# Reading the interface between a minibinder and a hookworm PX domain

The target, from a PX domain-containing protein of Ancylostomatidae: MFKHDIFISDVLSKMRKPPAISCDVITTSDKKTIFAVRVDSGPMIRKKIEDFEKLYSKFKDNLPVSTAAPPKKKLLQADAKLQEKRRQWIVALSQTLLSNYYS

The starting minibinder, 90 residues long: SERERKEREAEEVRKEIREIVMPIMGSRENFEEMVSLLKNGRAEEVAALLRTGLLRFYQDSPDPDEILRKFPRLGQLKARLVELERELRQ

Co-folded model of the target and the binder:
């Protein structure tokens, strides 16, 4: 009873600290690229770049002006370089969305 | 009575907290896991579940604005619930 109430407050306090976000680039057997995102010690979220591009578009008007747009493929760009830019962008976008600055 | 009013308010606050958190968890099973972790004092794991749930919910929800508006409010609701429960113990 009392312990549950105390720990809920502690949980919300910990959520005001910056999240620890990692993202791995995974190439599936059918040559698709999947981004595996983990927040803190939580379960993995597996999504395609299109899912994050839609997420950006959905929140664009609520995000800080400095928020980077999705990386675009350039002519003659190596795929691995593009996917690394996307990985970094996904980490930054997720950090921004999980901060408490846009409500 | 004053006690009955506080009991009704406490239940409404619990309901509002549940309405914010349940969609974030995505399933009753995930919500019950969160409650179990809370009961065992594992606040960092609960925070990780909530943050993961939020990121997933933002991607999957057709209208995330409701949760975005309500999530900062969770701290206020929790503080109010703690205050009500303390008063009701007297």
């Amino acid at each position: 009873m009392f312990k549950h109430d105390i720990f809920i407050s502690d949980v919300l306090s910990k959520m005001r600290k910056p999240p620890a976000i990692s993202c791995d680039v995974i190439t599936t057997s059918d040559k698709k690229t999947i981004f595996a995102v983990r927040v803190d010690s939580g379960p993995m979220i597996r999504k395609k770049i299109e899912d994050f591009e839609k997420l950006y578009s959905k929140f664009k008007d609520n995000l800080p002006v400095s928020t980077a747009a999705p990386p675009k493929k350039k002519l003659l760009q190596a795929d691995a370089k593009l996917q690394e830019k996307r990985r970094q962008w996904i980490v930054a976008l997720s950090q921004t969305l999980l901060s408490n600055y846009y409500s | 009575s004053e006690r009955e009013r506080k009991e009704r308010e406490a239940e409404e606050v619990r309901k509002e907290i549940r309405e914010i958190v349940m969609p974030i968890m995505g399933s009753r099973e995930n919500f019950e896991e969160m409650v179990s972790l809370l009961k065992n004092g594992r606040a960092e794991e609960v925070a990780a579940l909530l943050r993961t749930g939020l990121l997933r919910f933002y991607q999957d929800s057709p209208d995330p604005d409701e949760i975005l508006r309500k999530f900062p409010r969770l701290g206020q609701l929790k503080a109010r619930l703690v205050e009500l429960e303390r008063e009701l113990r007297q």

The site combined greasy surfaces with a charged rim. One target helix presented Phe7, Ile8, Val11, Leu12 and Met15, bordered by Asp5 and Lys14. Nearby strands and their connecting loop supplied Val39, Asp40, Pro43 and Ile45, while other helices added Lys58, Phe59, Leu97 and Leu98. The binder met this surface mainly through helix 3, supported by helices 2 and 4.

All structures and binding outcomes here were computed, and none was measured. Each variant was made from the template, meaning the best design up to that point, and compared with it.

## 1. V46G

Binder Val46, in helix 3, rested against target Val11. With glycine in its place, the variant ranked better and became the template. Gly46 only grazed Val11, but binder Leu38 shifted from target Ile8 to Val11, and binder Ile17 and Val35 reached target Ile8 and His4, respectively. Glycine usually costs a helix some stability, but here the space it freed may have let neighboring helices settle closer.

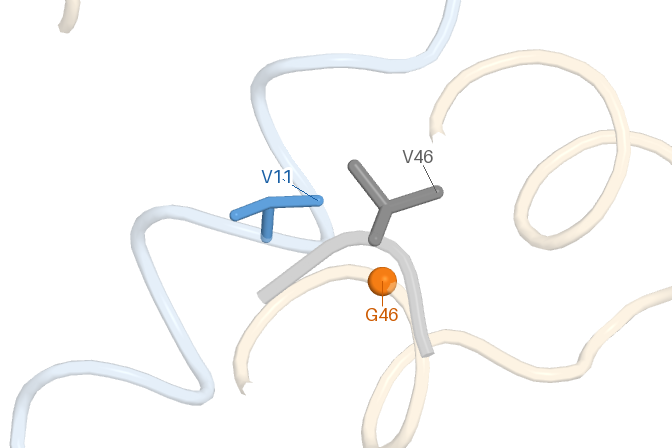
V46G beside target Val11, with the old side chain in gray, the new residue in orange and the target in blue. The close-ups each come from a single predicted structure, whose polar contacts are dashed; the text counts only contacts that most of the models share.

## 2. M34R and L54F

Binder Met34 lightly touched target Val11, and binder Leu54 brushed target Met15 and Leu98. The calculation strongly disfavored the pair of changes and gave no reliable pose. A charge near Val11 or a rigid ring near Met15 could have been responsible.

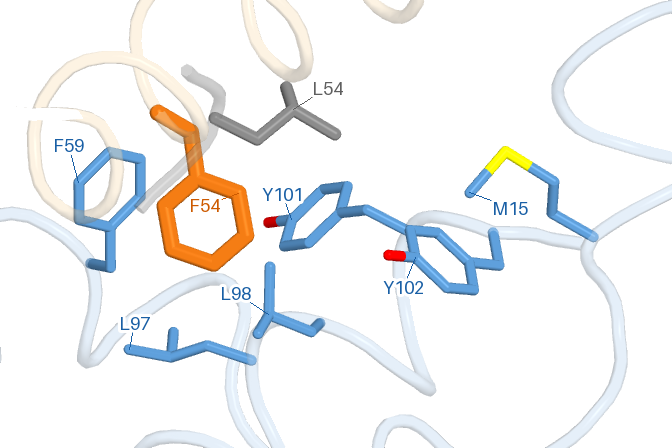
L54F among target Met15, Phe59, Leu97 and Leu98.

## 3. T52S

Binder Thr52 lay against target Pro43 and Ile45. Serine was predicted to weaken binding. It kept the Pro43 contact but lost Ile45, suggesting that threonine's methyl group provided useful nonpolar packing.

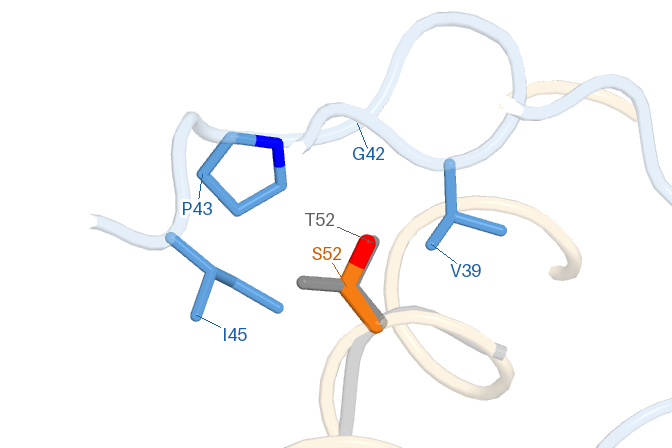
T52S near target Pro43 and Ile45.

## 4. A48Q

Binder Ala48 sat against Ser41 in the target loop. The glutamine variant ranked worse, even though it touched target Asp40 and Ser41 and hydrogen-bonded to the backbone of Ser41 and Gly42. Those bonds may not have repaid the cost of immobilizing a long polar side chain and stripping away its water.

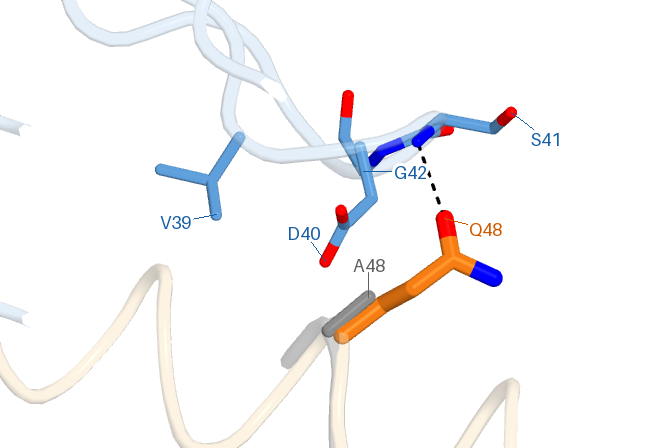
A48Q beside target Asp40, Ser41 and Gly42.

## 5. G46Y and L54T

Binder Gly46 skimmed target Val11, while binder Leu54 lay just within reach of target Met15 and Leu98. This variant underperformed badly in silico and could not be placed with confidence. Tyrosine probably overfilled the space beside Val11, although threonine, shorter and less suited to a helix than leucine, may also have hurt.

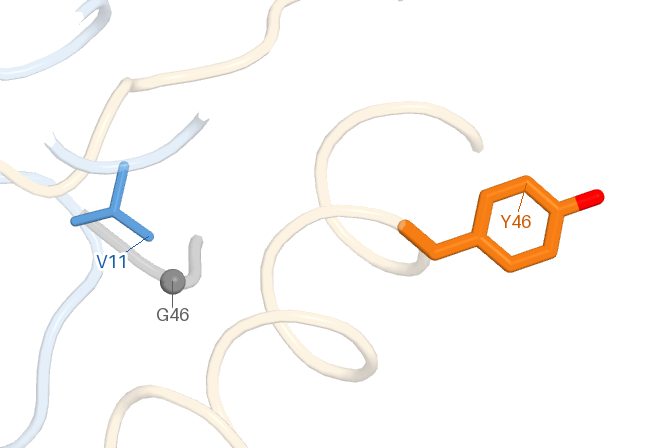
G46Y beside target Val11, overlaid on the template's pose.

## 6. F31N and R51F

Binder Phe31 made only a glancing contact with target Asp5. Binder Arg51 lay along target Met15, Pro19 and Val39, formed a salt bridge with Asp40, and hydrogen-bonded to the backbone of Met15 and Lys17. The variant was predicted to bind much more weakly.

Asn31 had no stable partner. Phe51 kept the nonpolar contacts and added target Leu98 and Tyr102, but the salt bridge and hydrogen bonds were gone. The ring may have left those polar target groups poorly satisfied, though its effect could not be separated from that of F31N.

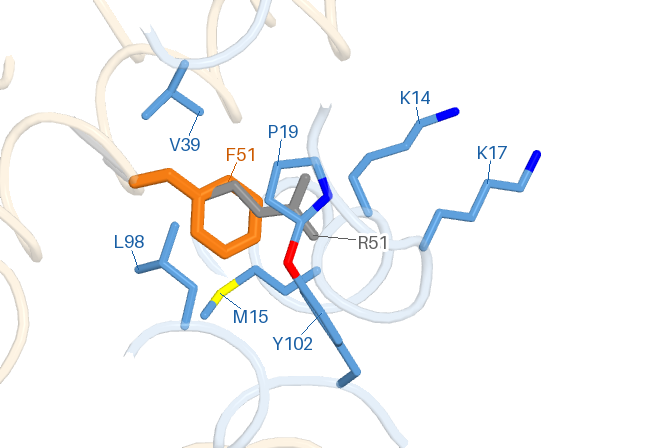
R51F among target Met15, Pro19, Val39, Leu98 and Tyr102.

## 7. R51Q

Here binder Arg51, with its links to target Asp40 and the Met15 and Lys17 backbone, was changed alone. The variant ranked far worse, and no dependable pose emerged. Shorter and uncharged, glutamine presumably could not reproduce arginine's interactions in this template.

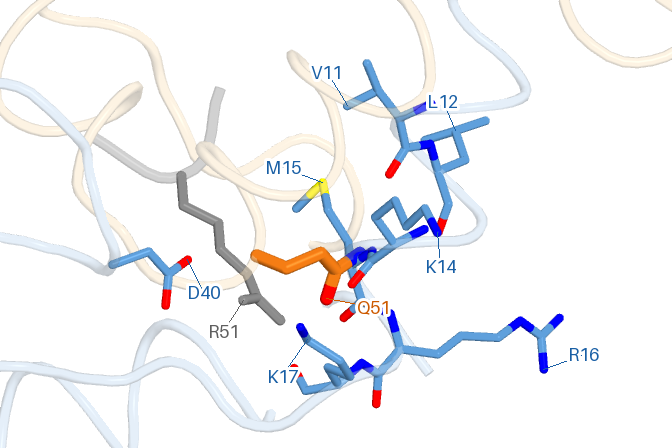
R51Q near target Met15, Lys17 and Asp40, overlaid on the template's pose.

## 8. R18M and G46M

Binder Arg18, in helix 1, touched target Phe2 and formed a salt bridge with Asp5, while binder Gly46 lay close to target Val11. The double change was heavily disfavored, leaving the binder's position uncertain. Renewed bulk at position 46 was a plausible cause, as was removing the charge that paired with Asp5.

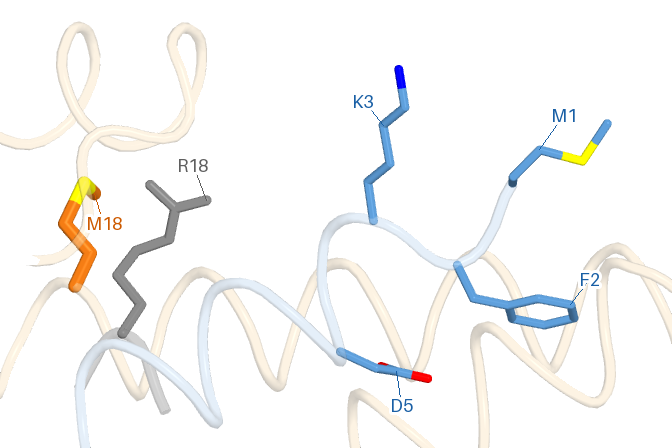
R18M near target Phe2 and Asp5.

## 9. A47S

Binder Ala47 made faint contact with target Val11, Lys14 and Met15. Serine left the ranking essentially unchanged and was not kept. The same light contacts persisted, so the added hydroxyl seemed to be tolerated without being useful. Elsewhere, binder Lys78 came near the similarly charged target Arg16.

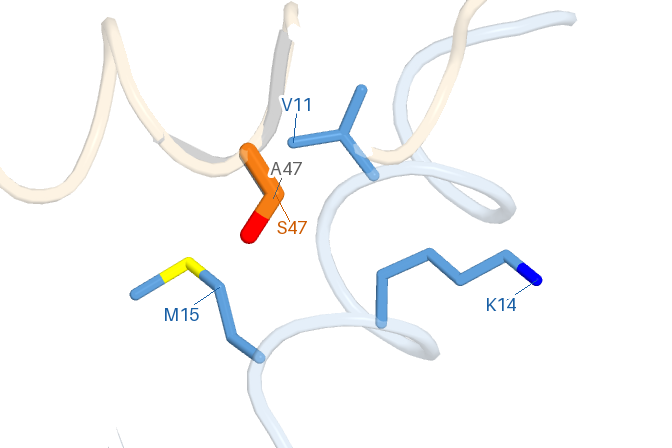
A47S beside target Val11, Lys14 and Met15.

## 10. L38A and P72R

Binder Leu38, in helix 2, pressed against target Phe7 and Val11, whereas binder Pro72, in helix 4, had no lasting target contact. The variant was predicted to bind much more tightly, and both changes entered the template.

Ala38 retained Phe7, and Arg72 found no steady partner. Along helix 4, binder Asp65 gained a hydrogen bond to target Asn62, and binder Lys78 to the backbone of target Ser9, although binder Asp60 lost its salt bridge to target Lys47. Alanine may have eased crowding, and removing proline may have regularized helix 4. Neither change was tested alone.

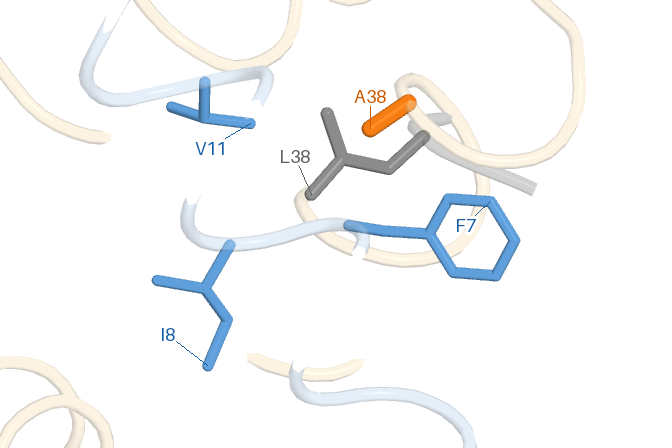
L38A beside target Phe7, Ile8 and Val11.

## 11. V21L and M34V

Binder Val21 just reached target Ile8, and binder Met34 now leaned on target Val11. The variant ranked about level with the template, which was retained. Leu21 met Ile8 more fully and Val34 still touched Val11, while nearby contacts were both gained and lost, perhaps cancelling out.

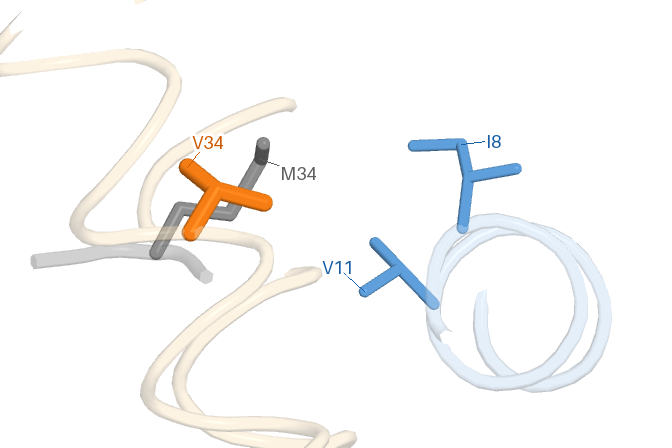
M34V near target Ile8 and Val11.

## 12. Q59L and L68Y

Binder Gln59 contacted target Lys47 and Leu55, and its backbone hydrogen-bonded to target Lys58. Binder Leu68 lay against target Phe59 and Asn62. Predicted binding hardly moved, and the changes were set aside. Leu59 added target Asp51 and Phe52 but lost the hydrogen bond, while Tyr68 kept the same partners. The extra packing apparently brought no net benefit.

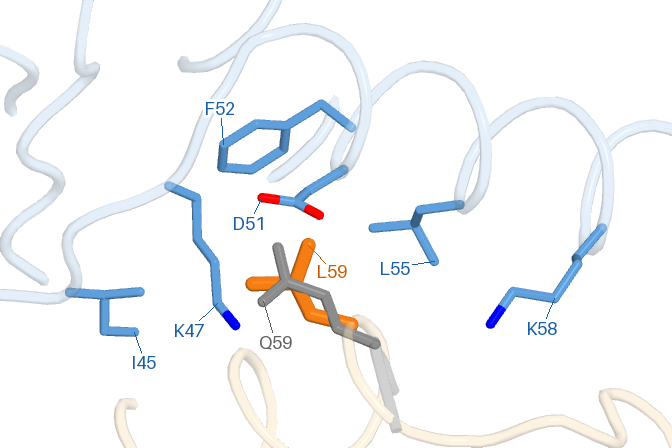
Q59L among target Lys47, Asp51, Phe52 and Leu55.

## 13. R51G and I67K

Binder Arg51 still held its network around target Met15, Lys17 and Asp40, and binder Ile67 grazed target Phe59. The calculation rated the variant about the same, so the template stayed.

Gly51 scarcely reached target Val39 and Leu98, and Lys67 made no consistent contact. Binder Ala47 and Phe71 now packed against target Met15, which may have compensated, but the contacts did not fully explain the result. Arginine was evidently dispensable in this setting, and the different template prevented a direct comparison with R51Q.

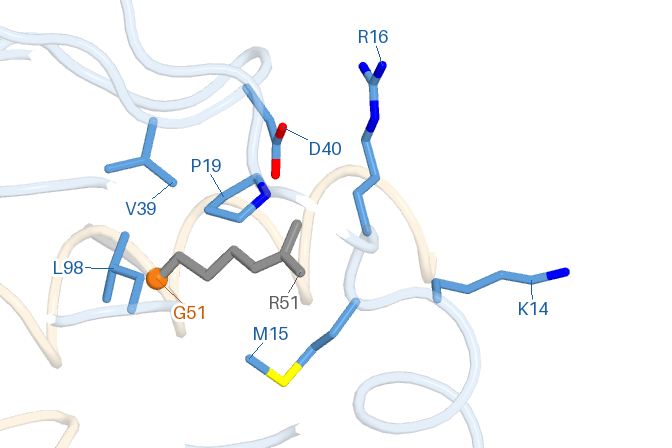
R51G near target Met15, Val39, Asp40 and Leu98.

## 14. A48L and L49I

Binder Ala48 and Leu49 faced the target loop, touching Asp40 and Pro43, respectively. Together the changes were predicted to weaken binding greatly. Leu48 remained against Asp40, but Ile49 lost Pro43. A bulky greasy group beside a carboxylate, the lost proline contact, or both could have accounted for the drop.

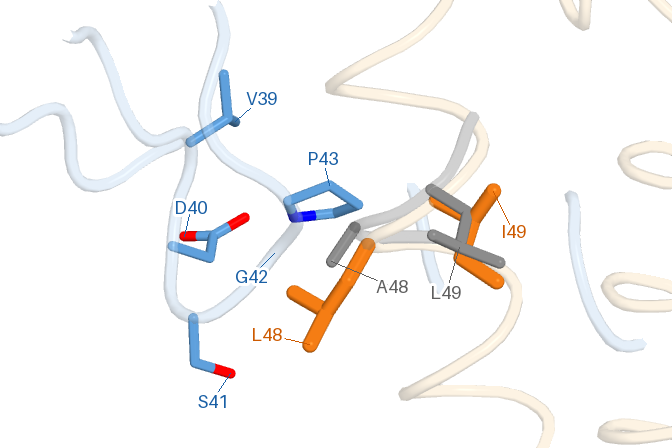
A48L and L49I along target Asp40, Ser41, Gly42 and Pro43.

## 15. A48Q

Glutamine again replaced binder Ala48, which in this template rested on target Asp40. The variant ranked far worse. Gln48 touched Asp40 without the backbone hydrogen bonds seen in variant 4, and binder Glu44 lost its packing against target Lys14. The penalty in both templates suggested that the loop left little room for a long side chain.

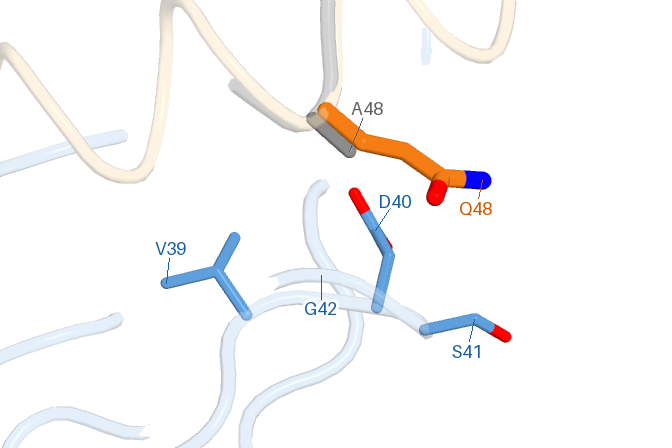
A48Q near target Val39, Asp40 and Ser41.

## 16. L54M and F71I

Binder Leu54 contacted target Leu98, and binder Phe71 contacted target Tyr101. The variant outperformed the template in silico and replaced it. Met54 spanned target Met15, Leu98 and Tyr101, while Ile71 touched Asn100 and Tyr101. Target Asn100 also gained a hydrogen bond with binder Tyr58 and packing from binder Leu68. Flexible methionine and the smaller isoleucine probably fitted this patch better, though their separate contributions remained unknown.

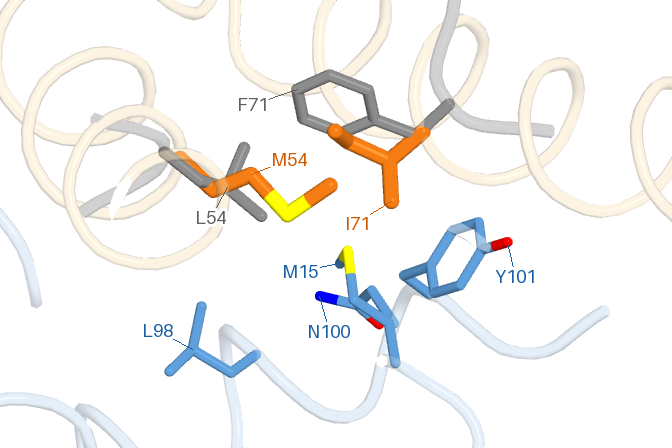
L54M and F71I among target Met15, Leu98, Asn100 and Tyr101.

## 17. P64F and K78S

Binder Pro64 sat against target Lys58 and Phe59. Binder Lys78 hydrogen-bonded to target Ser9 and Ser13 and lay along Leu12, Ser13 and Ser103. The calculation disfavored this variant. Phe64 traded Lys58 for target Asn62, while Ser78 kept Leu12 and bonded to target Tyr101 but no longer reached the serines. Losing lysine's reach was a likely cost, although P64F may have contributed.

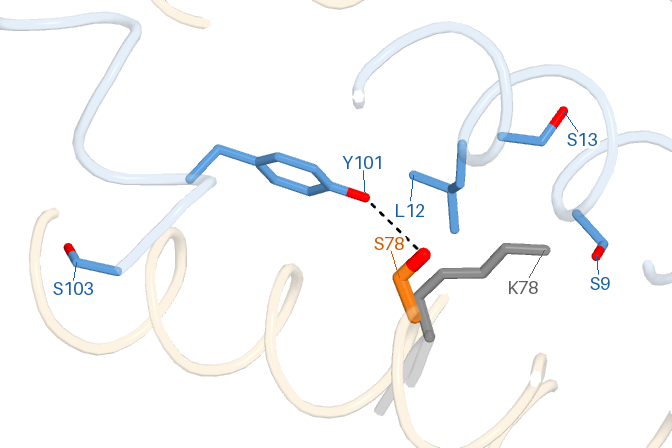
K78S near target Ser9, Leu12, Ser13 and Tyr101.

## The final design and what the target wanted

Variant 16 was the best overall and ranked far better than the start. It carried L38A, V46G, L54M, F71I and P72R.

Its sequence: SERERKEREAEEVRKEIREIVMPIMGSRENFEEMVSLAKNGRAEEGAALLRTGMLRFYQDSPDPDEILRKIRRLGQLKARLVELERELRQ

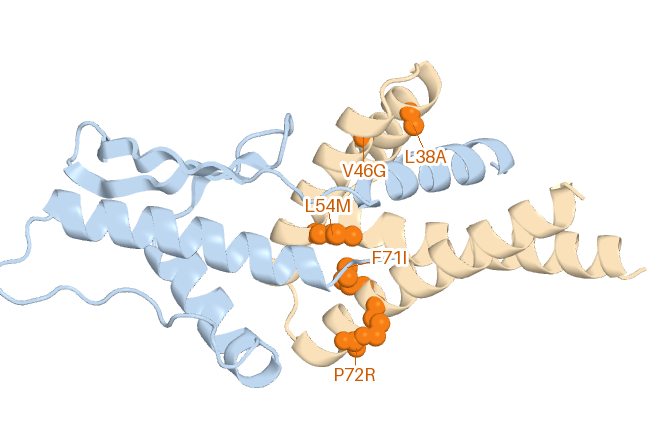
The final complex, with the target in pale blue, the binder in pale orange and side chains that differ from the start as orange spheres.

The predictions favored an interface built on nonpolar packing from binder helix 3. Its Leu49 and Thr52 covered target Pro43, with Thr52 also reaching Ile45. Binder Leu50, Met54 and Leu55 covered the surface around target Met15 and Leu98, and the ring of binder Tyr58 met target Phe59 and Leu97. Helix 4 extended this packing through Leu68, Ile71 and Leu74.

Long, positively charged binder side chains served the polar rim: Arg18 at target Asp5, Lys78 at target Ser9 and Ser13, and Arg51 at target Asp40 and the backbone of Met15 and Lys17. At position 51, glutamine was strongly disfavored, as was phenylalanine alongside F31N, yet glycine alongside I67K was tolerated in a later template.

Where the chains approached closely, the calculations preferred small binder residues, most clearly Gly46 and Ala48. Ala38 was favored together with Arg72, and Met54 together with Ile71. The predictions argued against adding bulk at positions 46 and 48 and against trimming Thr52 to serine, and a side chain that made more contacts did not necessarily give a better-ranked design.